Mutating a minibinder against an ATP-binding cassette protein

The target was an ATP-binding cassette domain-containing protein from the Terrabacteria group.

Target sequence: FGGDLGFYGRATAKQNLSFFADLAKIPYRKQKKEIERVLDLVDLTSDMNNKVQFFSKGMKQRMHIARALLGDPKLILLDEPTDDLDVEIATNIRKVIKDLAQTNTSILLTSHMMSEVEALSNQIILLGAGKIYAKGTVEEIIEMSN

Starting minibinder: PFNKVAGINMPLSKDDPRNPGFGNPAGPSKEYLRSLLAALEEAYEQAEDPELKEAIRAAIEIVRKRLAQ

The two are predicted to dock like this:
Amino acid sequence: FGGDLGFYGRATAKQNLSFFADLAKIPYRKQKKEIERVLDLVDLTSDMNNKVQFFSKGMKQRMHIARALLGDPKLILLDEPTDDLDVEIATNIRKVIKDLAQTNTSILLTSHMMSEVEALSNQIILLGAGKIYAKGTVEEIIEMSN
Amino acid sequence: PFNKVAGINMPLSKDDPRNPGFGNPAGPSKEYLRSLLAALEEAYEQAEDPELKEAIRAAIEIVRKRLAQ
Repeated sequence: FGGDLGFYGRATAKQNLSFFADLAKIPYRKQKKEIERVLDLVDLTSDMNNKVQFFSKGMKQRMHIARALLGDPKLILLDEPTDDLDVEIATNIRKVIKDLAQTNTSILLTSHMMSEVEALSNQIILLGAGKIYAKGTVEEIIEMSN
Repeated sequence: PFNKVAGINMPLSKDDPRNPGFGNPAGPSKEYLRSLLAALEEAYEQAEDPELKEAIRAAIEIVRKRLAQ
């Protein structure tokens, strides 16, 4: 059972990222350094030779972020990135995201938690029933609610 | 009301400490914004979840507004 959507559980973190680096057309000679870069960004370097099937939920989520970072993209999409994680693991994932937000990578994330989006984003979009109710900076959203 | 919140972190303001361009008077370049717009447009075409598509569309509008400035 894949439970970790898009990863091969019997392969190591490094092997999984090598496979996805190939799919992303990253040149072979650059793949080792690229894999090390993304593992460092999500704090999984010490686990690179461990099989993903033994990763905790939090480690699997960090693997998903690492995969999204392959190729140094301008934008990554994080759909409910802390959903179904306990408080301690969710806090660690938010730290990873916050550190990534200090790079040139733009991050679009969704959440059912306004506080999470406020902590990690400089532009907020309120959605309901498939519609946009408001958008703007945190300050602008607070001002609209008055 | 709303049942989901989306947020985007972009280097749009020199005064936001979460922005990689914090302290840079020029802010993000138009080249950066055009690259981000292209990435958002591709993500919009690929997304299947309607609420995600709406969030991406809103982010596109924000970036386009900045490009017009």

All structures and binding effects here were predicted from computer-generated interfaces, and none was measured.

The first trial made K4R/I8L in the binder's strand. Lys4 had formed a salt bridge with target Asp79 and rested against Thr110, while Ile8 had touched target Leu108 and Gln123. The thing to know about this pair is that it strengthened the predicted interaction, and the variant became the current lead. Arg4 bridged to both Asp79 and Glu80 on the target, hydrogen-bonded to Thr110 and touched His112, while Leu8 kept the Leu108 contact. Arginine's broad charged tip may have suited the adjacent acids, though this trial could not separate the two mutations.

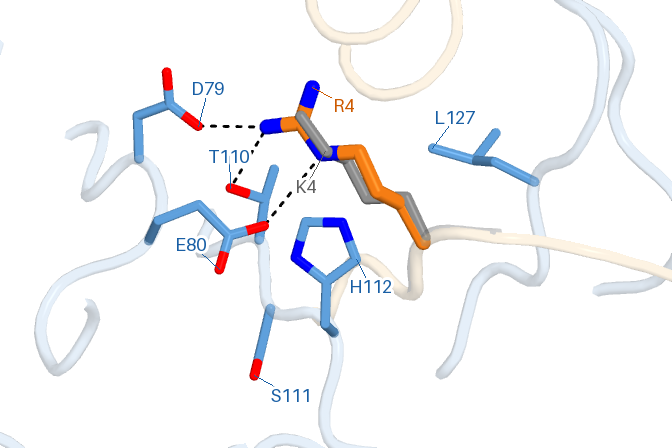
K4R, with the old side chain in gray, the new one in orange, and target residues including Asp79, Glu80 and His112 in blue. In every panel, a dashed line is a polar contact in that particular model; the discussion ignores those that don't recur across predictions.

Trial 2 made S35E in the binder's first helix, where serine had leaned on target Lys74. In predicted binding, the result was superior to the current lead and replaced it. Glu35 kept the contact and added a salt bridge to that lysine, the likely source of the gain.

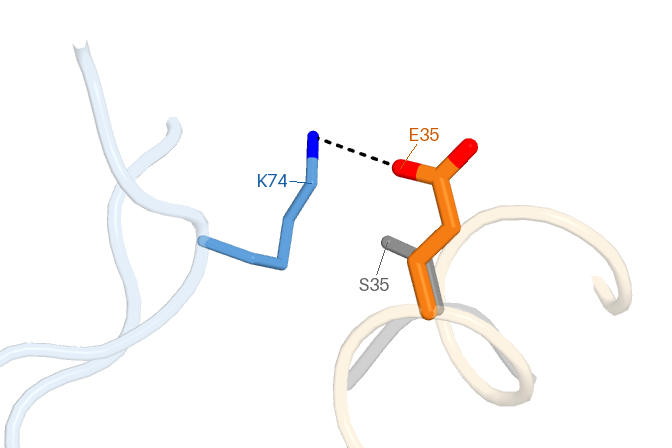
S35E beside target Lys74.

Trial 3 made L8I, restoring isoleucine where the strand's leucine had touched target Leu108. This was predicted to impair binding, so Leu8 stayed. Ile8 held its backbone hydrogen bonds but lay against target Gln123 instead of Leu108. The two side chains are the same size, so the position of the branch probably mattered.

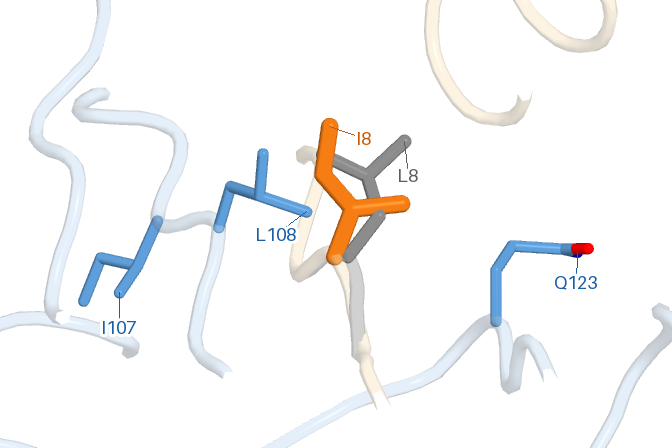
L8I with target Ile107, Leu108 and Gln123.

Trial 4 combined F2E/E54I. Phe2, just before the binder's strand, had rested on target Leu126, Leu127 and Tyr133, while Glu54 in the second helix had grazed target Leu127, Gly130 and Ile132. The pair left the modelled interaction about the same and was not kept. Glu2 traded its predecessor's contacts for target His112, and Ile54 settled against Gly130 and Ile132. A loss and a gain may have cancelled, or neither mattered much.

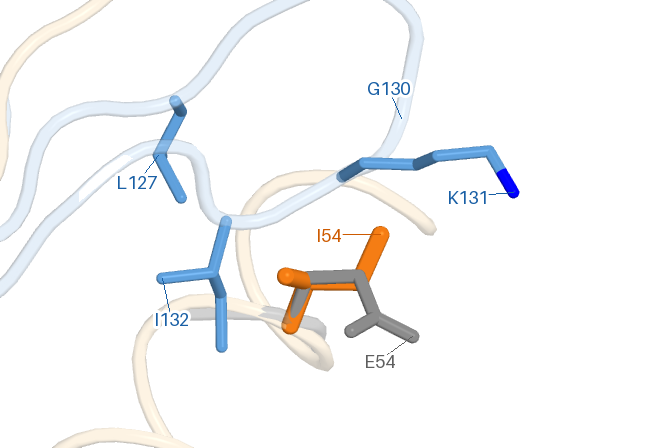
E54I near target Leu127, Gly130 and Ile132.

Trial 5 made L8S/I62V. Leu8 had touched target Leu108, and Ile62 in the second helix had met target Gln123, Ile125 and Lys135. For expected binding, the variant was far inferior to the current lead and was dropped. It could not be placed reliably on the target. Shrinking two hydrophobic side chains plausibly removed too much packing.

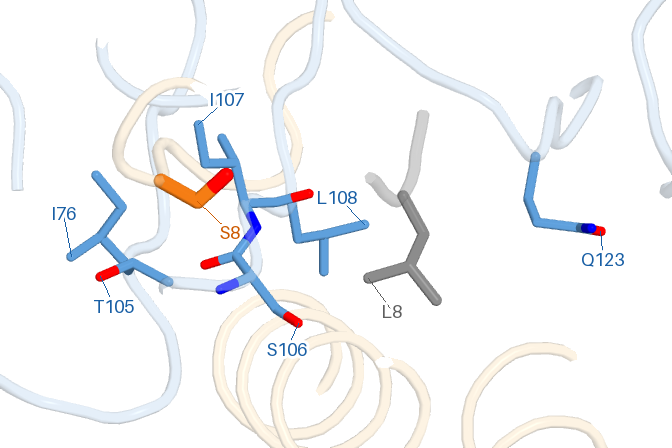
L8S overlaid on the earlier design's pose, near target Ile107, Leu108 and Gln123.

Trial 6 made L12Y in a binder loop, where leucine had only brushed target Asn122. This made no real difference to predicted binding and was not adopted. Tyrosine made the same glancing contact, suggesting a position too peripheral for a larger ring to help.

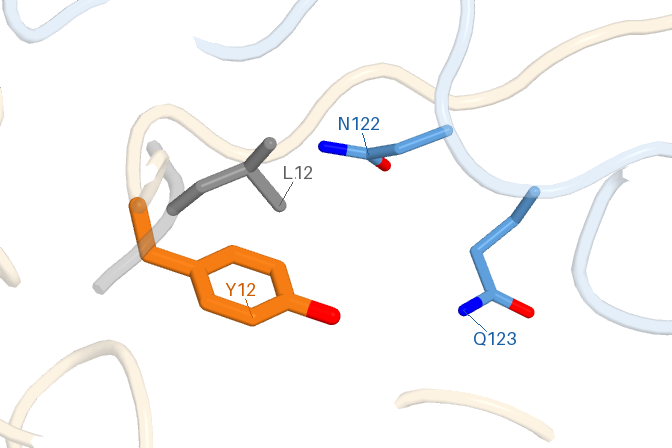
L12Y near target Asn122 and Gln123.

Trial 7 made R4H/L8I/P11W. Binder Arg4 had paired with target Asp79 and Glu80, Leu8 had touched target Leu108, and the loop's Pro11 had rested on target Asn104. Together the mutations greatly weakened the predicted interaction and were discarded. No dependable structure of the complex emerged. L8I had already hurt alone, and a shorter, mostly neutral histidine probably served the two acids poorly.

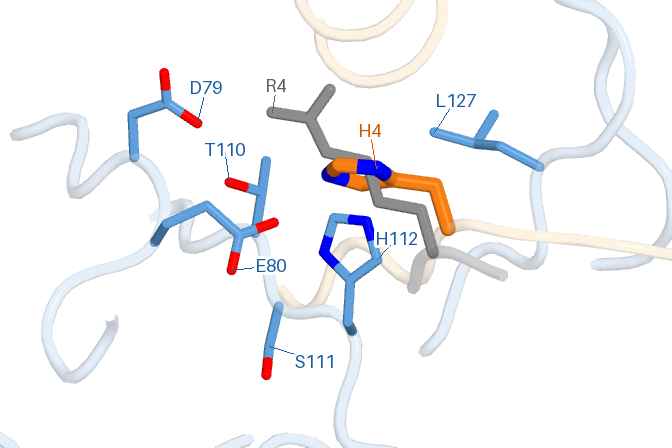
R4H with target Asp79, Glu80, His112 and Leu127.

Trial 8 made A39Y in the binder's first helix, where alanine had sat against target Leu75. In terms of computed binding, this left the design far below the current lead, so Ala39 stayed. Tyr39 reached target Pro73, Lys74 and Leu75, and binder Leu52 and Ile56 picked up target Leu77. However, binder Asn9 lost target Ser121, and Pro11 lost target Asn104. The bulky ring may have nudged the binder out of its fit.

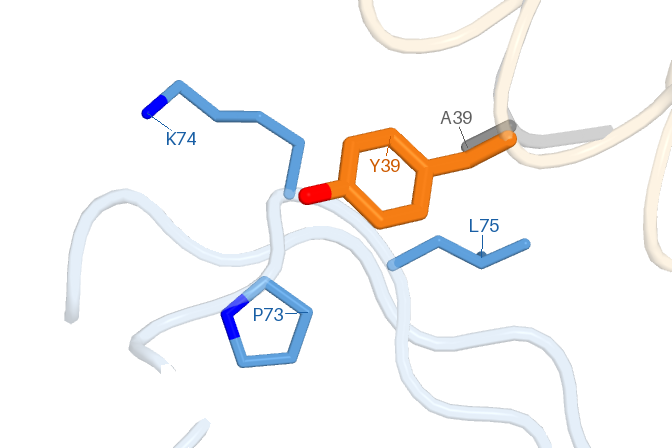
A39Y beside target Pro73, Lys74 and Leu75.

Trial 9 made F2L, replacing the binder ring that had lain on target Leu126, Leu127 and Tyr133. Predicted binding hardly changed, and the current lead stood. Leu2 found no lasting contact, while binder Glu54 gained one with target Gly130. As trial 4 had hinted, Phe2 seemed less important than its contacts implied.

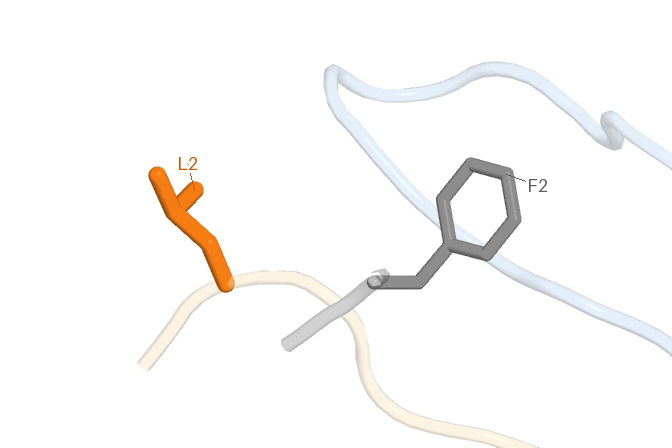
F2L, with the old binder overlaid on the new pose and no target residue close enough to draw.

Trial 10 made A6L/P20T/L36Y. In the binder, the strand's Ala6 had touched and backbone-paired with target Ile125, the loop's Pro20 had lacked a steady partner, and the first helix's Leu36 had met target Leu75 and Ser106. The combination sharply weakened the modelled interaction and was set aside. Its bound arrangement was uncertain. Crowding at position 6 or 36 was plausible, but neither was tested alone.

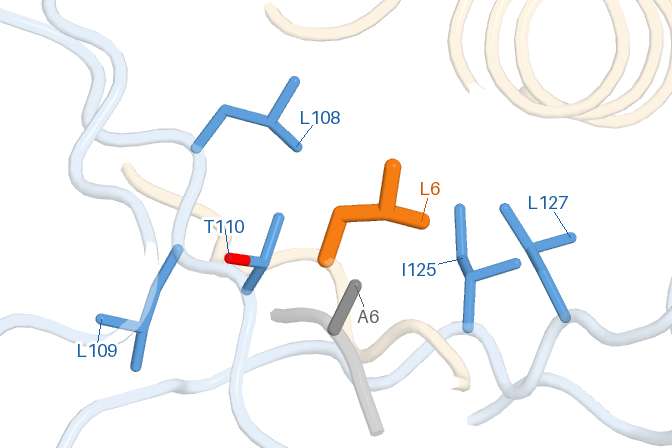
A6L among target Leu108, Thr110, Ile125 and Leu127.

Trial 11 made R4T/A59I. Binder Arg4 had bridged to target Asp79 and Glu80, while Ala59 in the second helix had skimmed target Leu108 and Ile125. The variant was expected to bind far less well than the current lead and was not kept. Ile59 now packed against both neighbours, but Thr4 lost the salt bridges despite keeping its backbone bond to target Leu127. The missing charge was a likely cause, although other contacts shifted too.

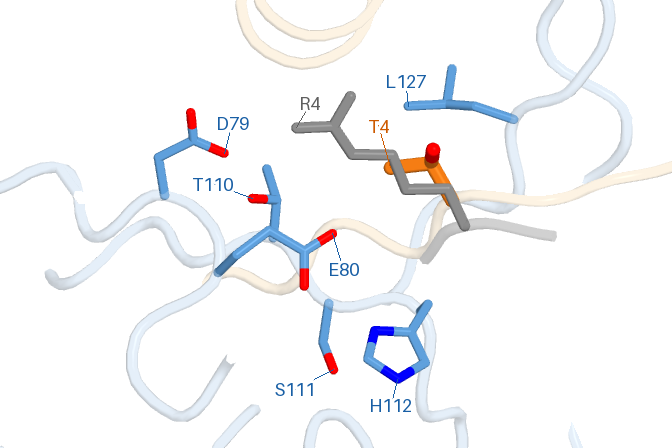
R4T with target Asp79, Glu80 and Leu127.

Trial 12 made D16G/N24Q/K65R, changing two binder loop residues and one in the second helix, none in steady contact with the target. The trio improved predicted binding and became the current lead. The new residues made no steady contacts either. Elsewhere, binder Leu36 gained target Lys74, Glu51 hydrogen-bonded to the backbone of target Ala129, and Ile62 lost target Lys135. These indirect shifts did not clearly explain the gain.

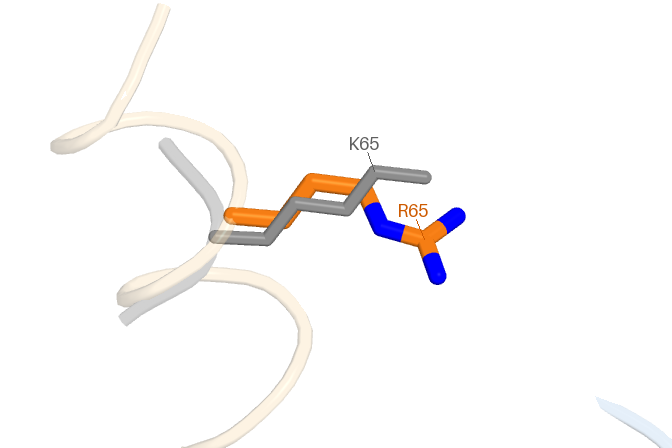
K65R, with no target residue near enough to show.

Trial 13 made G7A/A55S/A58E. The strand's Gly7 had backbone-paired with target Leu109. In the second helix, Ala55 had touched target Leu127, and Ala58 had touched target Ile125 and Ile132. The thing to know about this set is that it greatly weakened the predicted interaction, so it was dropped. No trustworthy placement emerged. Polar groups facing hydrophobic residues, or a methyl crowding the strand, could have been responsible.

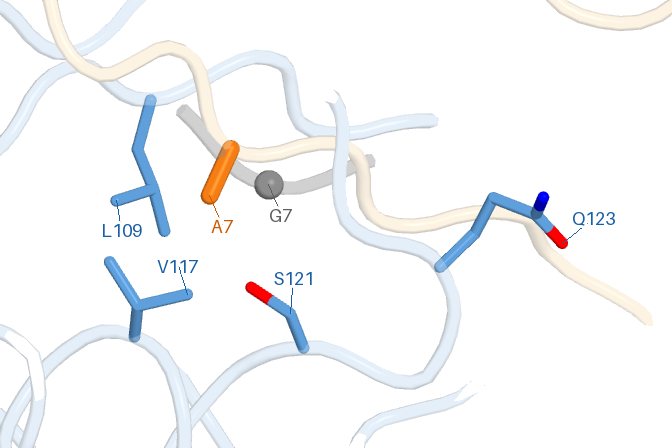
G7A near target Leu109, Val117, Ser121 and Gln123.

Trial 14 made R4F alone, at the strand position that had engaged target Asp79, Glu80 and His112. In modelled binding, it was far inferior to the current lead, and Arg4 stayed. The complex could not be predicted with confidence. Phenylalanine cannot form salt bridges, so, alongside the histidine and threonine variants, it pointed to a need for positive charge here.

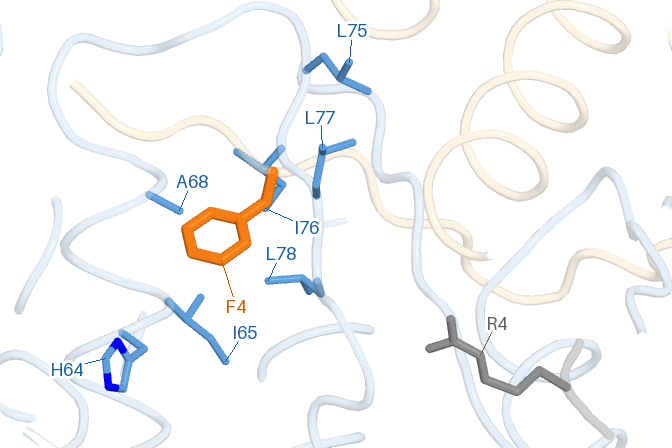
R4F overlaid on the earlier design's pose, with target residues including His64, Ile65, Leu75 and Leu77.

Trial 15 made P1Q/G7F. The binder's terminal Pro1 had grazed target Gly128 and Tyr133, and Gly7 had bonded to the backbone of target Leu109. The pair was predicted to impair binding severely and was rejected. Gln1 still only grazed the target, while Phe7 pressed on target Leu109, Leu120, Ser121, Gln123 and Ile124. Binder Leu8 lost its backbone bond to target Asn122, suggesting that the ring distorted the strand pairing.

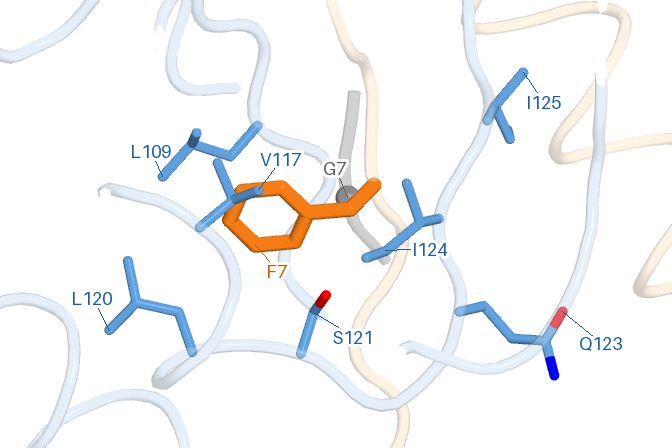
G7F among target Leu109, Leu120, Ser121, Gln123 and Ile124.

Trial 16 made R57K in the binder's second helix, where arginine had just reached target Ile132. The swap left the computed interaction essentially alone and was not carried forward. Lys57 had no stable target contact, so this charge-preserving change probably had little to disturb.

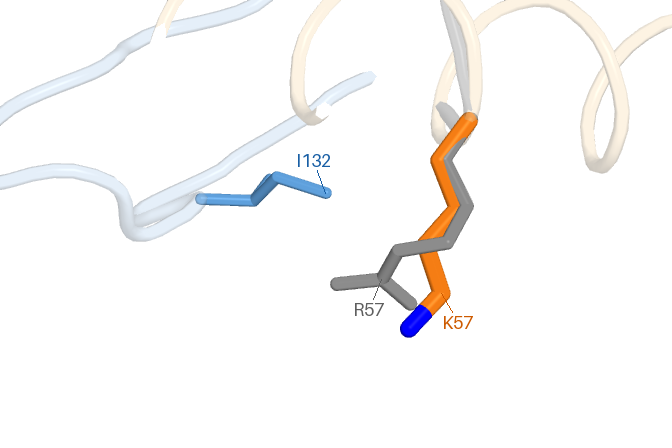
R57K near target Ile132.

Trial 17 made E35Q/L40I/A58R across both binder helices. Glu35 had paired with target Lys74, Leu40 had touched target Leu75, and Ala58 had sat against target Ile125 and Ile132. For predicted binding, the variant fell far short of the current lead and was discarded. It had no reliable bound position. Losing the salt bridge or forcing arginine against a hydrophobic patch might explain this, but no mutation could be singled out.

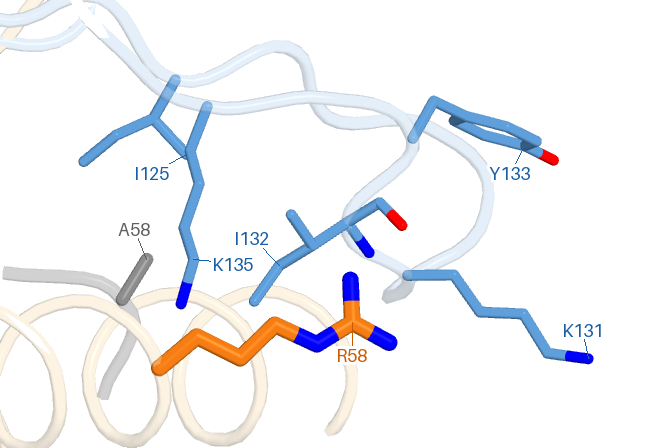
A58R overlaid on the earlier design's pose, near target Ile125, Ile132 and Lys135.

Trial 18 made G7Q, adding a side chain where the binder's glycine had backbone-paired with target Leu109. This impaired modelled binding, so Gly7 stayed. Gln7 kept that bond and touched target Ile124, but binder Leu8 lost its bond to target Asn122, and Glu51 lost its bond to target Ala129. As with phenylalanine, the added bulk seemed to disturb the neighbouring backbone.

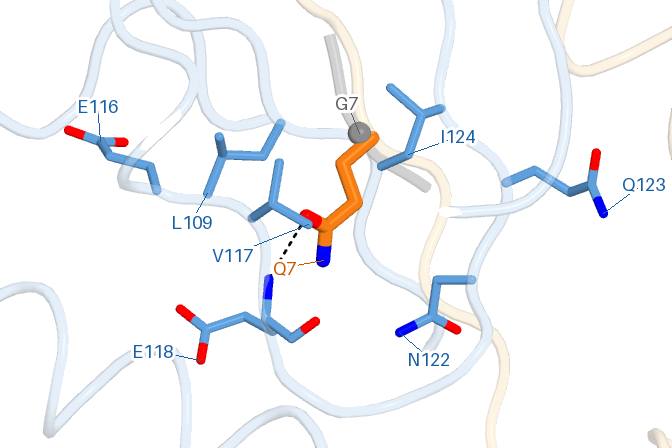
G7Q with target Leu109, Asn122 and Ile124.

Trial 19 made L8Y, where the binder's leucine had touched target Leu108 and backbone-paired with Asn122 and Gln123. The mutation greatly weakened the expected interaction and was not kept. No convincing complex was found. Tyrosine was probably too large for a site that had distinguished even leucine from isoleucine.

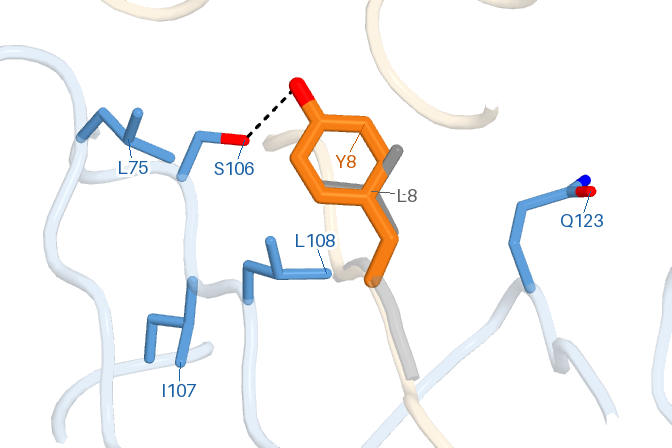
L8Y near target Leu75, Leu108 and Gln123.

The best design overall came from trial 12 and carried K4R/I8L/D16G/N24Q/S35E/K65R. It was predicted to bind far better than the starting design, with a confidently modelled interface.

Final sequence: PFNRVAGLNMPLSKDGPRNPGFGQPAGPSKEYLRELLAALEEAYEQAEDPELKEAIRAAIEIVRRRLAQ

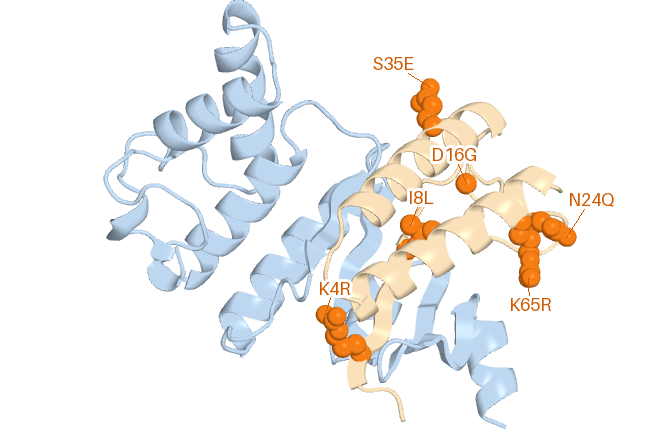
The whole final complex, with the target in pale blue, the binder in pale orange and the side chains changed from the start as orange spheres.

For this target, the predictions favored a binder strand, residues 3 to 9, hydrogen-bonded by its backbone to two target stretches, Ile107 to Ser111 and Asn122 to Leu127. Along it they favored arginine at position 4, facing target Asp79 and Glu80, glycine at 7, and leucine at 8, against target Leu108. Binder Val5 covered target Met114, Val117 and Leu126, and Tyr32 hydrogen-bonded to target Asn104 and Ser106, though neither was varied.

On the binder's helices, the predictions favored glutamate at 35 for target Lys74 and a small residue at 39 against target Leu75. The best design also kept leucines at 36 and 40, alanines at 55 and 58, and isoleucine at 62, all on largely hydrophobic target surfaces, but these were tested only in combinations. Positions 2, 12 and 57 tolerated the changes tried. The predictions argued against removing the charge at 4, reshaping Leu8, or adding bulk at 7 or 39, even when the larger side chain touched more of the target.